A glycine, the one amino acid without a side chain, sits in a helix of the target and leaves a shallow gap beside a lysine. The target is a DUF3887 domain-containing protein from Kordia, possibly just one domain of it, and the binder is a 63-residue miniprotein. Every structure and outcome here is computed, and none is a laboratory measurement.

Target sequence: MKKTIYIPLLICISLVYNACNSNASADEPIGKHTFELLQKLDTISSADFGNYFISLEELREFVKDTTIEENFRNAMTKMSKEKYKKGLLQSYEMLKESGERQQINWANITYEEYAFQLRLDNGVTFNDGYLLFTHNAKKYMAKVVSFEYEEKQRLFILSNFELAQ

Starting binder: MSEFDEDDDYPLNSFELISIFLAYFQSDLDVDLKDLNRFARRKLKKGGQTIEEILKEFFEMNQ

Co-folded model of the target and the binder:
């Protein structure tokens, strides 16, 4: 059994995860926002896919907050536009490749659930979230990591999806 | 039967997944997120290493 309890912040949150959705309704738009992105994967360009995420310029402004750890701030400030775009392109390609392997028709997926836990990491309060969706009676999960920027949850990381459960 | 080429389907817990993505963004090296992801999933599938050890190994190999 893995010792996930060595992450003290996650341990405290997982203790009360049965009430975990106390925060979920405040951030429901990010779940629908991400689901709408997934519904478009068969037709969306890589550039338009990237527009669903926080931009690098917005990220650089966000990390000027002095409570954010210096290593994280420096990495985001120094990261090139090319590296950021390349990461988004590779996320896009991984999702599309996995969709082809699972024979997903993205326009036909059904929204099931979005939920999250708060995660403090590098001085950033992340919504460490998951999005559940179905296609042809199979349930899938994608991890959705976001944080608040200008009073809205902004998409930061969207994982490749996997079979739920 | 060979599963080597489908490493993207190996399940990760949320800690492992976020660690991979954050390490990619925090790295000064010109590495591909796809290569990092595949390397990490393959190593985790074999077992015996933490995600932190795996990430350290990857970036040392790619300097």
């Amino acid at each position: 059994m893995k010792k996930t309890i060595y992450i003290p912040l996650l341990i405290c949150i997982s203790l009360v995860y049965n009430a975990c959705n106390s925060n979920a309704s405040a951030d429901e738009p990010i779940g629908k926002h991400t689901f709408e992105l997934l519904q478009k994967l068969d037709t969306i360009s890589s550039a338009d896919f990237g527009n669903y995420f926080i931009s690098l310029e917005e990220l650089r402004e966000f990390v000027k907050d002095t409570t954010i750890e210096e290593n994280f701030r420096n990495a985001m400030t120094k990261m090139s536009k090319e590296k950021y775009k390349k990461g988004l392109l590779q996320s896009y390609e991984m999702l599309k490749e996995s969709g082809e392997r699972q024979q997903i028709n993205w326009a036909n997926i059904t929204y099931e659930e979005y939920a999250f836990q708060l995660r403090l990491d590098n001085g950033v309060t992340f919504n460490d979230g998951y999005l559940l969706f179905t296609h042809n009676a199979k349930k899938y999960m994608a991890k959705v990591v976001s944080f608040e920027y200008e009073e809205k949850q902004r998409l930061f990381i969207l994982s490749n999806f996997e079979l739920a459960q | 039967m060979s599963e080597f080429d489908e490493d993207d389907d190996y399940p990760l817990n949320s800690f492992e997944l976020i660690s991979i993505f954050l390490a990619y963004f925090q790295s000064d090296l010109d590495v591909d997120l796809k290569d990092l992801n595949r390397f990490a999933r393959r190593k985790l599938k074999k077992g015996g290493q933490t995600i932190e050890e795996i990430l350290k190994e990857f970036f040392e190999m790619n300097q």

The binder's second helix covers the target's Phe72, Met76, Val145 and Ile157 and reaches that glycine, Gly87, and its neighbor Lys83. A loop and the third helix continue along the target's Lys86, Gln90 and Met94. Each step makes substitutions in the binder's parent sequence, meaning the best design so far.

Problem: Are leucine 29 to glutamine, in the loop, and leucine 33 to threonine, in the third helix, likely to make the binder stickier?

Solution: No, predicted binding is about unchanged. Both positions keep their backbone hydrogen bonds, to the target's Lys83 and Gln90 respectively, and the threonine adds another bond to Gln90. The binder shifts, however, and its Asp32 loses a salt bridge to the target's Lys86, so gains and losses may cancel. The parent sequence stays.

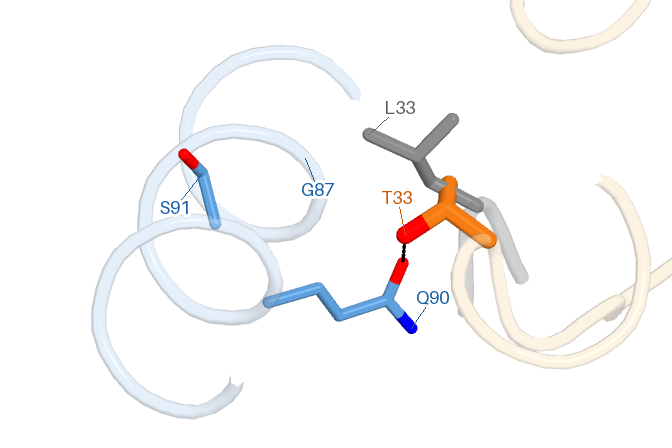
Leucine 33 to threonine near the target's Gly87, Gln90 and Ser91, with the old side chain gray, the new one orange and target residues blue. Here and below, any dashes link polar atoms that lie close in one sampled model; only those that persist from model to model count as bonds in the text.

Problem: Is the binder worse after phenylalanine 21 to leucine, in the second helix?

Solution: No, it is predicted to bind about the same. Leucine keeps the contact with the target's Ile157 and also reaches Phe156 as the binder shifts. A smaller hydrophobic side chain seems sufficient, but the substitution is not kept.

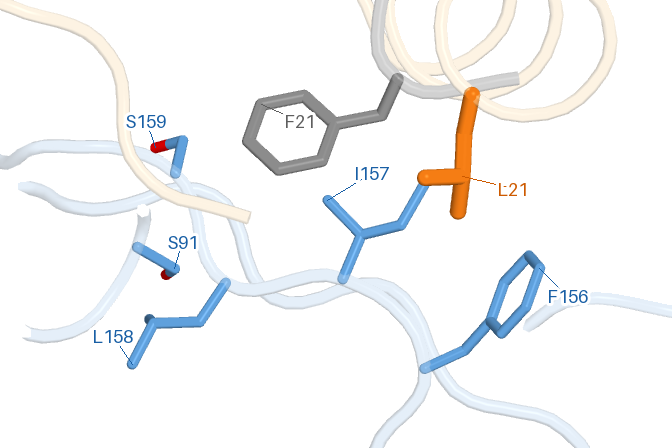
Phenylalanine 21 to leucine beside the target's Phe156 and Ile157.

Problem: Does binding get worse or better with aspartate 8 to proline, in the first helix?

Solution: Most likely neither. Aspartate only grazes the target's Arg101 and Asn160, and proline makes no lasting contact, so little seems to be at stake.

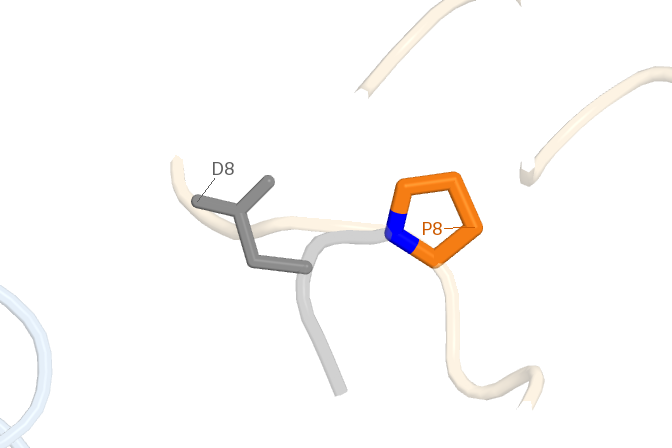
An overlay of aspartate 8 to proline, with no target residue close enough to draw.

Problem: Is there any binding penalty from tyrosine 24 to aspartate, in the second helix?

Solution: Yes, a large predicted penalty. Tyrosine lies against the target's Lys83 and Gly87 and hydrogen-bonds to both. With aspartate, the binder cannot be placed reliably at all. A short, charged side chain probably cannot cover the surface that the glycine exposes.

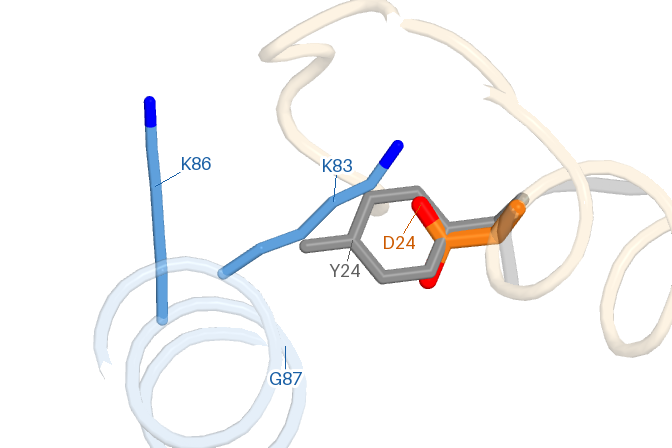
An overlay of tyrosine 24 to aspartate near the target's Lys83, Lys86 and Gly87.

Problem: Is aspartate 28 to alanine, in the loop, likely to make the binder stickier?

Solution: No, it is likely far less sticky, and its placement becomes uncertain. Aspartate has no stable contact with the target, so contacts do not explain this. It may help shape the loop.

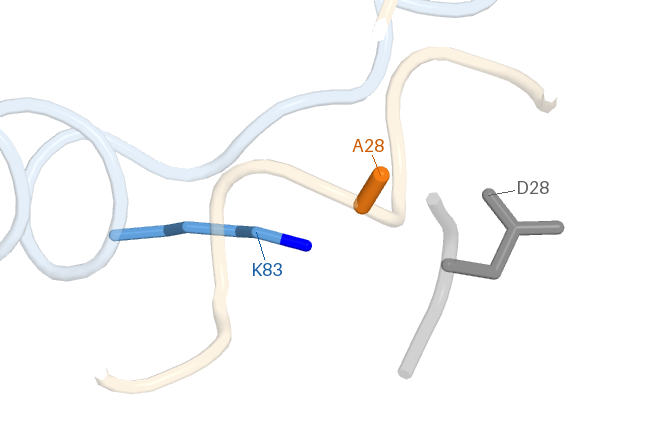
An overlay of aspartate 28 to alanine near the target's Lys83.

Problem: Is the binder worse after aspartate 30 to glutamate, also in the loop?

Solution: No, predicted binding is about the same. The binder shifts, and the longer side chain loses aspartate's salt bridge to the target's Lys86. That bridge appears dispensable, perhaps because it is exposed to water.

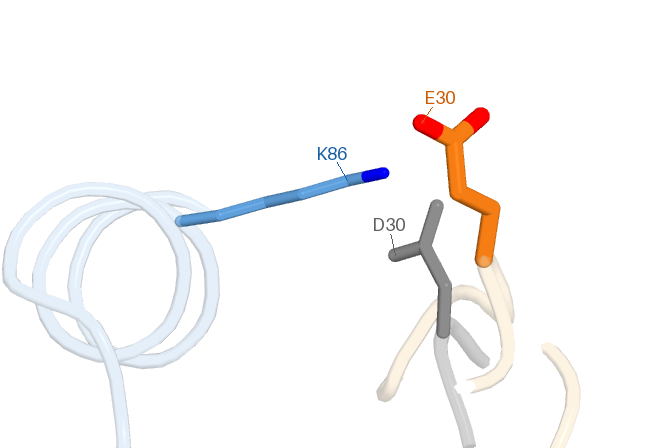
Aspartate 30 to glutamate near the target's Lys86.

Problem: Does binding get worse or better with aspartate 8 to glutamine?

Solution: Most likely neither. Glutamine merely brushes the target's Asn160, Phe161 and Glu162, trading one marginal set of contacts for another.

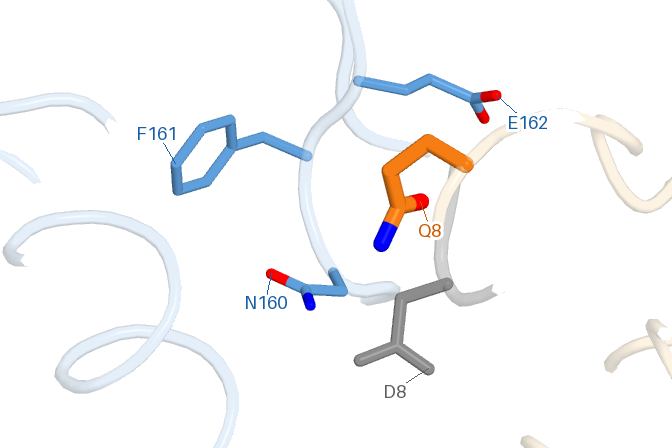
An overlay of aspartate 8 to glutamine near the target's Asn160, Phe161 and Glu162.

Problem: Is there any binding penalty from tyrosine 24 to lysine?

Solution: Yes, the predicted penalty is large, and no dependable binding arrangement emerges. Lysine offers no flat face to replace the ring over the target's Gly87, and its charge may be unwelcome beside Lys83 and Lys86.

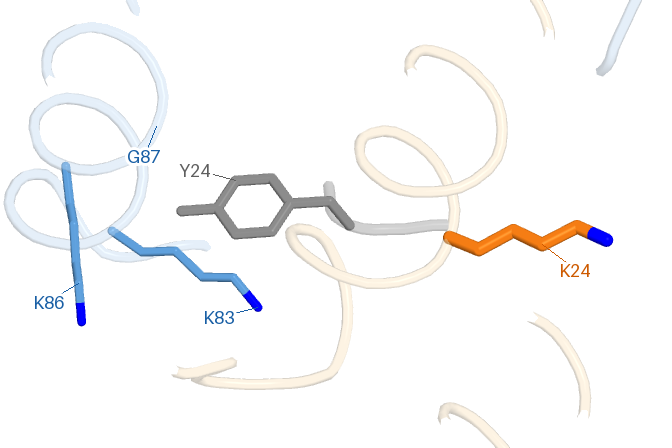
An overlay of tyrosine 24 to lysine near the target's Lys83, Lys86 and Gly87.

Problem: Is aspartate 9 to glutamine, in the first helix, likely to make the binder stickier?

Solution: No, it is likely unchanged. Where aspartate has no lasting contact, glutamine meets the target's Glu162 and Leu163 and hydrogen-bonds to the latter's backbone. Meanwhile the binder shifts and its Phe25 leaves the target's Phe156, which may offset the gain.

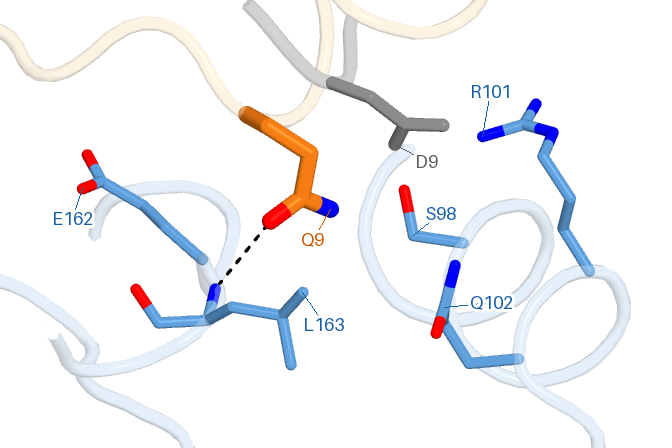
Aspartate 9 to glutamine beside the target's Glu162 and Leu163.

Problem: Is the binder worse after tyrosine 24 to arginine?

Solution: Yes, it is predicted to bind far worse, again without a reliable placement. Both positive and negative side chains fare badly here, suggesting that losing the ring over the target's Gly87 matters more than the sign of the charge. The starting design remains the parent sequence.

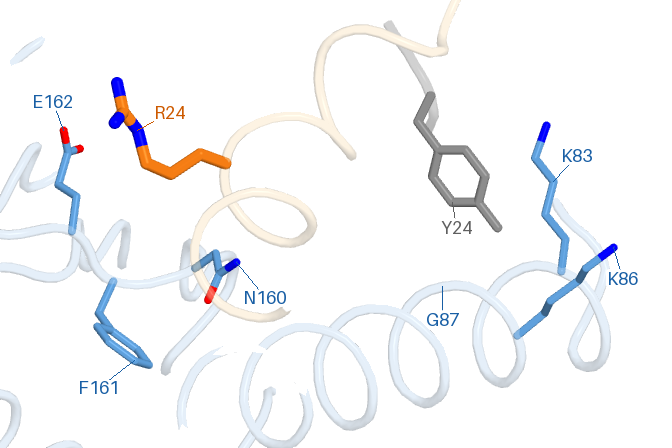
An overlay of tyrosine 24 to arginine near the target's Lys83, Lys86 and Gly87.

Problem: Does binding get worse or better with asparagine 37 to tyrosine, in the third helix?

Solution: Better, most likely. Asparagine scarcely reaches the target's Met94, whereas tyrosine rests against both Met94 and Asn160. Methionine pairs well with aromatic rings, a plausible source of the gain. The binder also shifts, and its Ser14 hydrogen-bonds to the target's Lys143. This variant becomes the parent sequence.

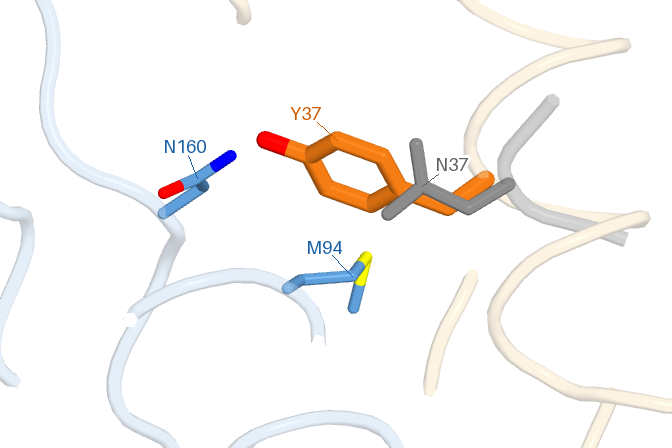
Asparagine 37 to tyrosine beside the target's Met94 and Asn160.

Problem: Is there any binding penalty from tyrosine 24 to tryptophan together with glutamine 26 to lysine, both in the second helix?

Solution: None; the prediction is a bonus. Tryptophan gives up tyrosine's hydrogen bonds to the target's backbone but still covers Lys83 and Gly87, and it extends to Lys86. The new lysine stays against the target's Ala75 and adds a hydrogen bond to Asn71. Either substitution could be responsible, and both enter the parent sequence.

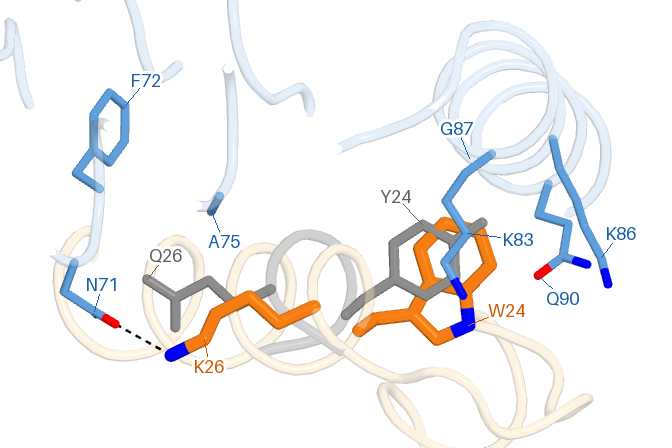
Tyrosine 24 to tryptophan and glutamine 26 to lysine near the target's Asn71, Ala75, Lys83, Lys86 and Gly87.

Problem: Is leucine 29 to tryptophan likely to make the binder stickier?

Solution: No, it is likely far less sticky. Both side chains only skim the target's Lys83, but elsewhere the binder's Tyr10 and Lys26 lose hydrogen bonds to the target's Glu162 and Asn71. Since glutamine was tolerated here in an earlier pair, tryptophan's bulk may be disturbing the loop.

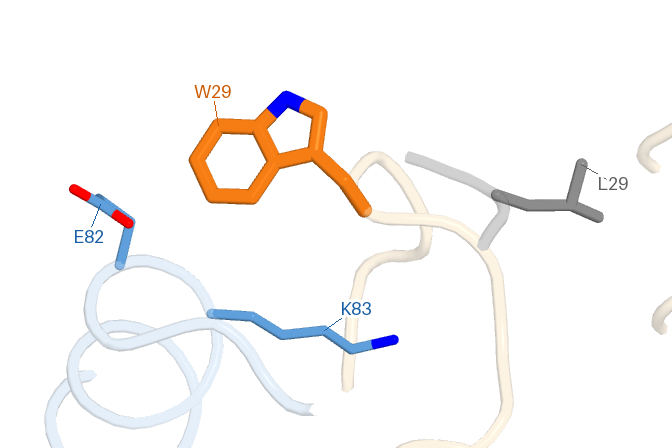
An overlay of leucine 29 to tryptophan near the target's Glu82 and Lys83.

Problem: Is the binder worse after phenylalanine 4 to tyrosine and aspartate 8 to glutamate, both in the first helix?

Solution: Yes, it is predicted to bind worse. Neither ring at position 4 holds a contact with the target. In this parent sequence, Asp8 forms a salt bridge with the target's Arg101, which glutamate exchanges for faint contacts with Glu162 and Leu163. That loss may contribute, though the substitutions cannot be separated and position 8 was tolerant earlier.

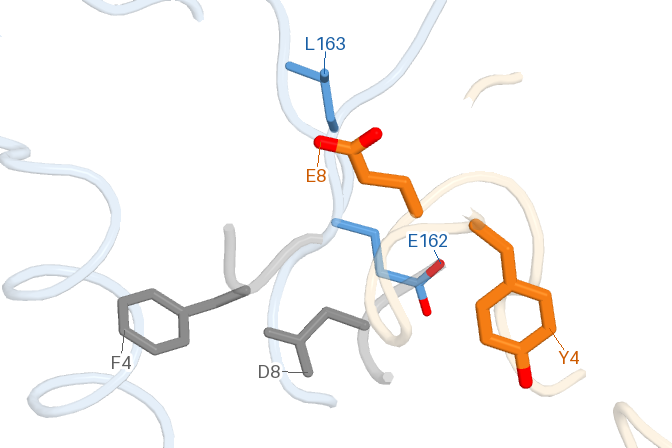
An overlay of phenylalanine 4 to tyrosine and aspartate 8 to glutamate, with the target's Glu162 and Leu163.

Problem: Does binding get worse or better with leucine 12 to threonine and aspartate 32 to threonine, both in loops?

Solution: Much worse, most likely. Position 12 stays marginal, near the target's Lys143 and Glu162. Position 32 loses its hydrogen bond and close fit to the target's Gln90, and the binder's Tyr37 parts from the target's Asn160. The loss at Gln90 is a plausible cause, but neither substitution is tested alone.

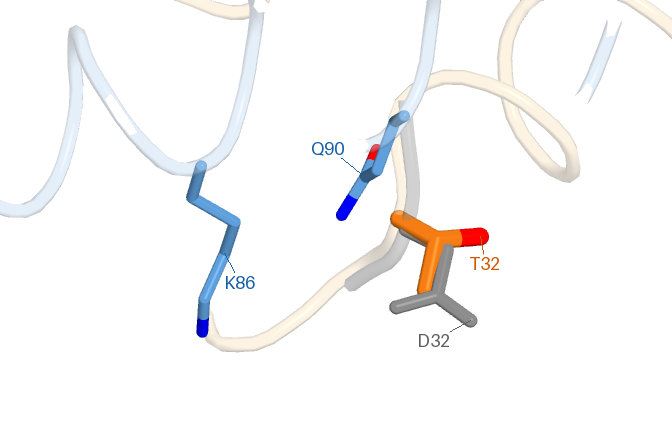
Aspartate 32 to threonine near the target's Lys86 and Gln90.

Problem: Is there any binding penalty from tryptophan 24 to alanine?

Solution: Yes, a large one is predicted. The backbone hydrogen bond to the target's Lys83 survives, but the side-chain contacts with Lys83, Lys86 and Gly87 vanish. Alanine is uncharged, which strengthens the inference that this position needs a broad ring.

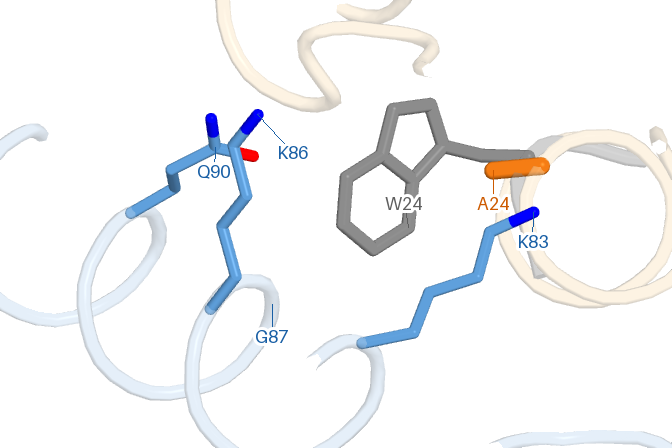
Tryptophan 24 to alanine near the target's Lys83, Lys86 and Gly87.

Problem: Is leucine 33 to isoleucine likely to make the binder stickier?

Solution: No, it is likely less sticky. Isoleucine holds on to the target's Gln90 but loses leucine's contact with Gly87, and the binder's Lys34 loses its backbone hydrogen bond to Gln90. Branching near the backbone may alter the fit, although threonine, similarly branched, was tolerated in an earlier pair.

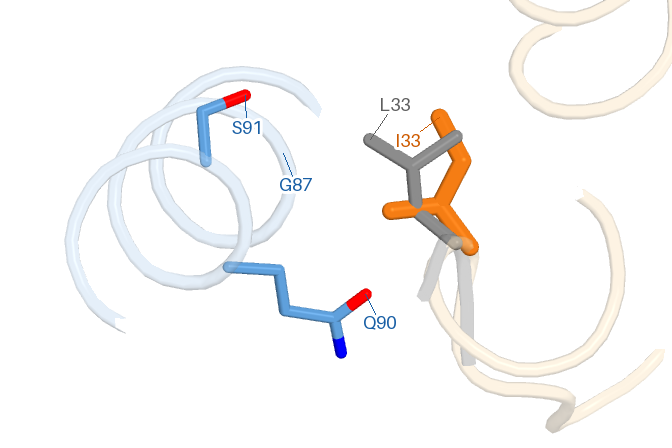
Leucine 33 to isoleucine near the target's Gly87, Gln90 and Ser91.

Problem: Is the binder worse after phenylalanine 25 to tyrosine, in the second helix?

Solution: No, it is predicted to bind better. Both rings nestle against the target's Met76, Met79 and Tyr84, and the added hydroxyl has no evident new partner, so the contacts leave the gain unexplained. Tyr25 joins the parent sequence.

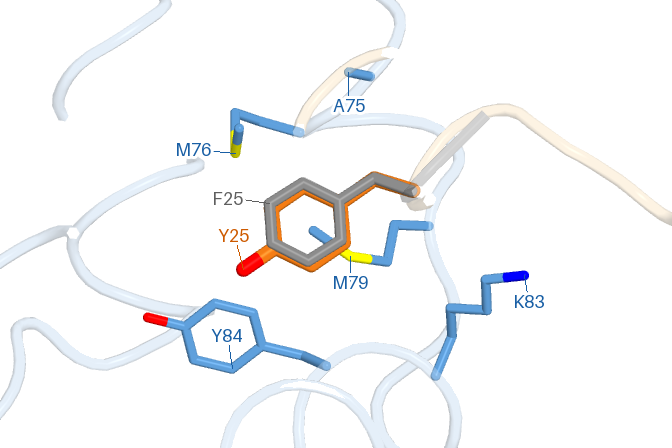
Phenylalanine 25 to tyrosine among the target's Met76, Met79 and Tyr84.

Problem: Does binding get worse or better with proline 11 to valine, in a loop, and phenylalanine 21 to histidine?

Solution: Most likely neither. Valine settles against the target's Glu162, which proline hardly reaches. Histidine keeps the target's Ile157 but lets go of Ser159, which the binder's Tyr37 picks up. The exchanges may balance, and neither substitution is kept.

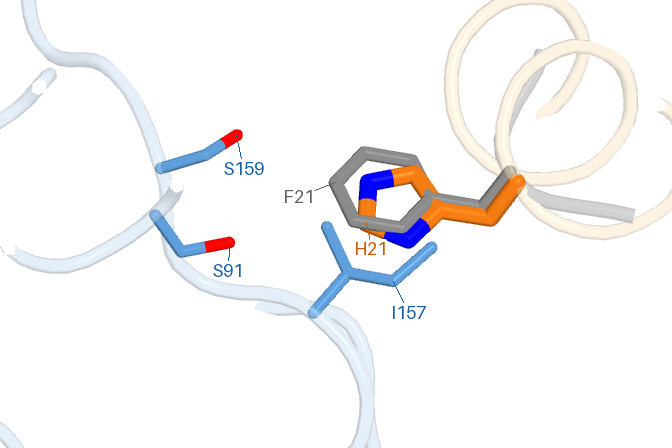
Phenylalanine 21 to histidine beside the target's Ile157 and Ser159.

The best design overall carries asparagine 37 to tyrosine, tyrosine 24 to tryptophan, glutamine 26 to lysine and phenylalanine 25 to tyrosine. Its interface is modelled with confidence, and it is predicted to bind far better than the start.

Final binder: MSEFDEDDDYPLNSFELISIFLAWYKSDLDVDLKDLYRFARRKLKKGGQTIEEILKEFFEMNQ

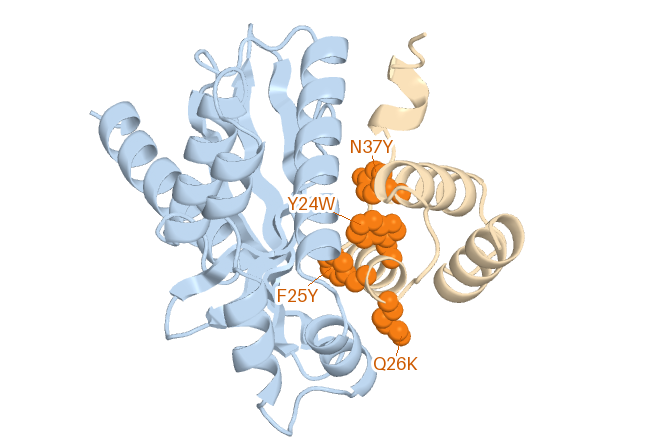
The whole final complex, with the target pale blue, the binder pale orange and the side chains that differ from the start as orange spheres.

For this target, the predictions favor three aromatic residues on the binder: a broad ring at 24 over the target's Lys83 and Gly87, tyrosine at 25 against Met76, Met79 and Tyr84, and tyrosine at 37 against Met94 and Asn160. They also favor keeping the binder's Asp32 and Leu33 at the target's Gln90, with Lys26 reaching Asn71, though that lysine is never tested alone. The binder's Leu17, Ile18 and Phe21 cover the target's strands, and position 21 allows some variety.

The predictions argue against charged or tiny side chains at binder position 24, alanine at 28, tryptophan at 29 and isoleucine at 33. Extra polar contacts at the edge bring no clear predicted gain, while loop residues with little target contact can still matter greatly.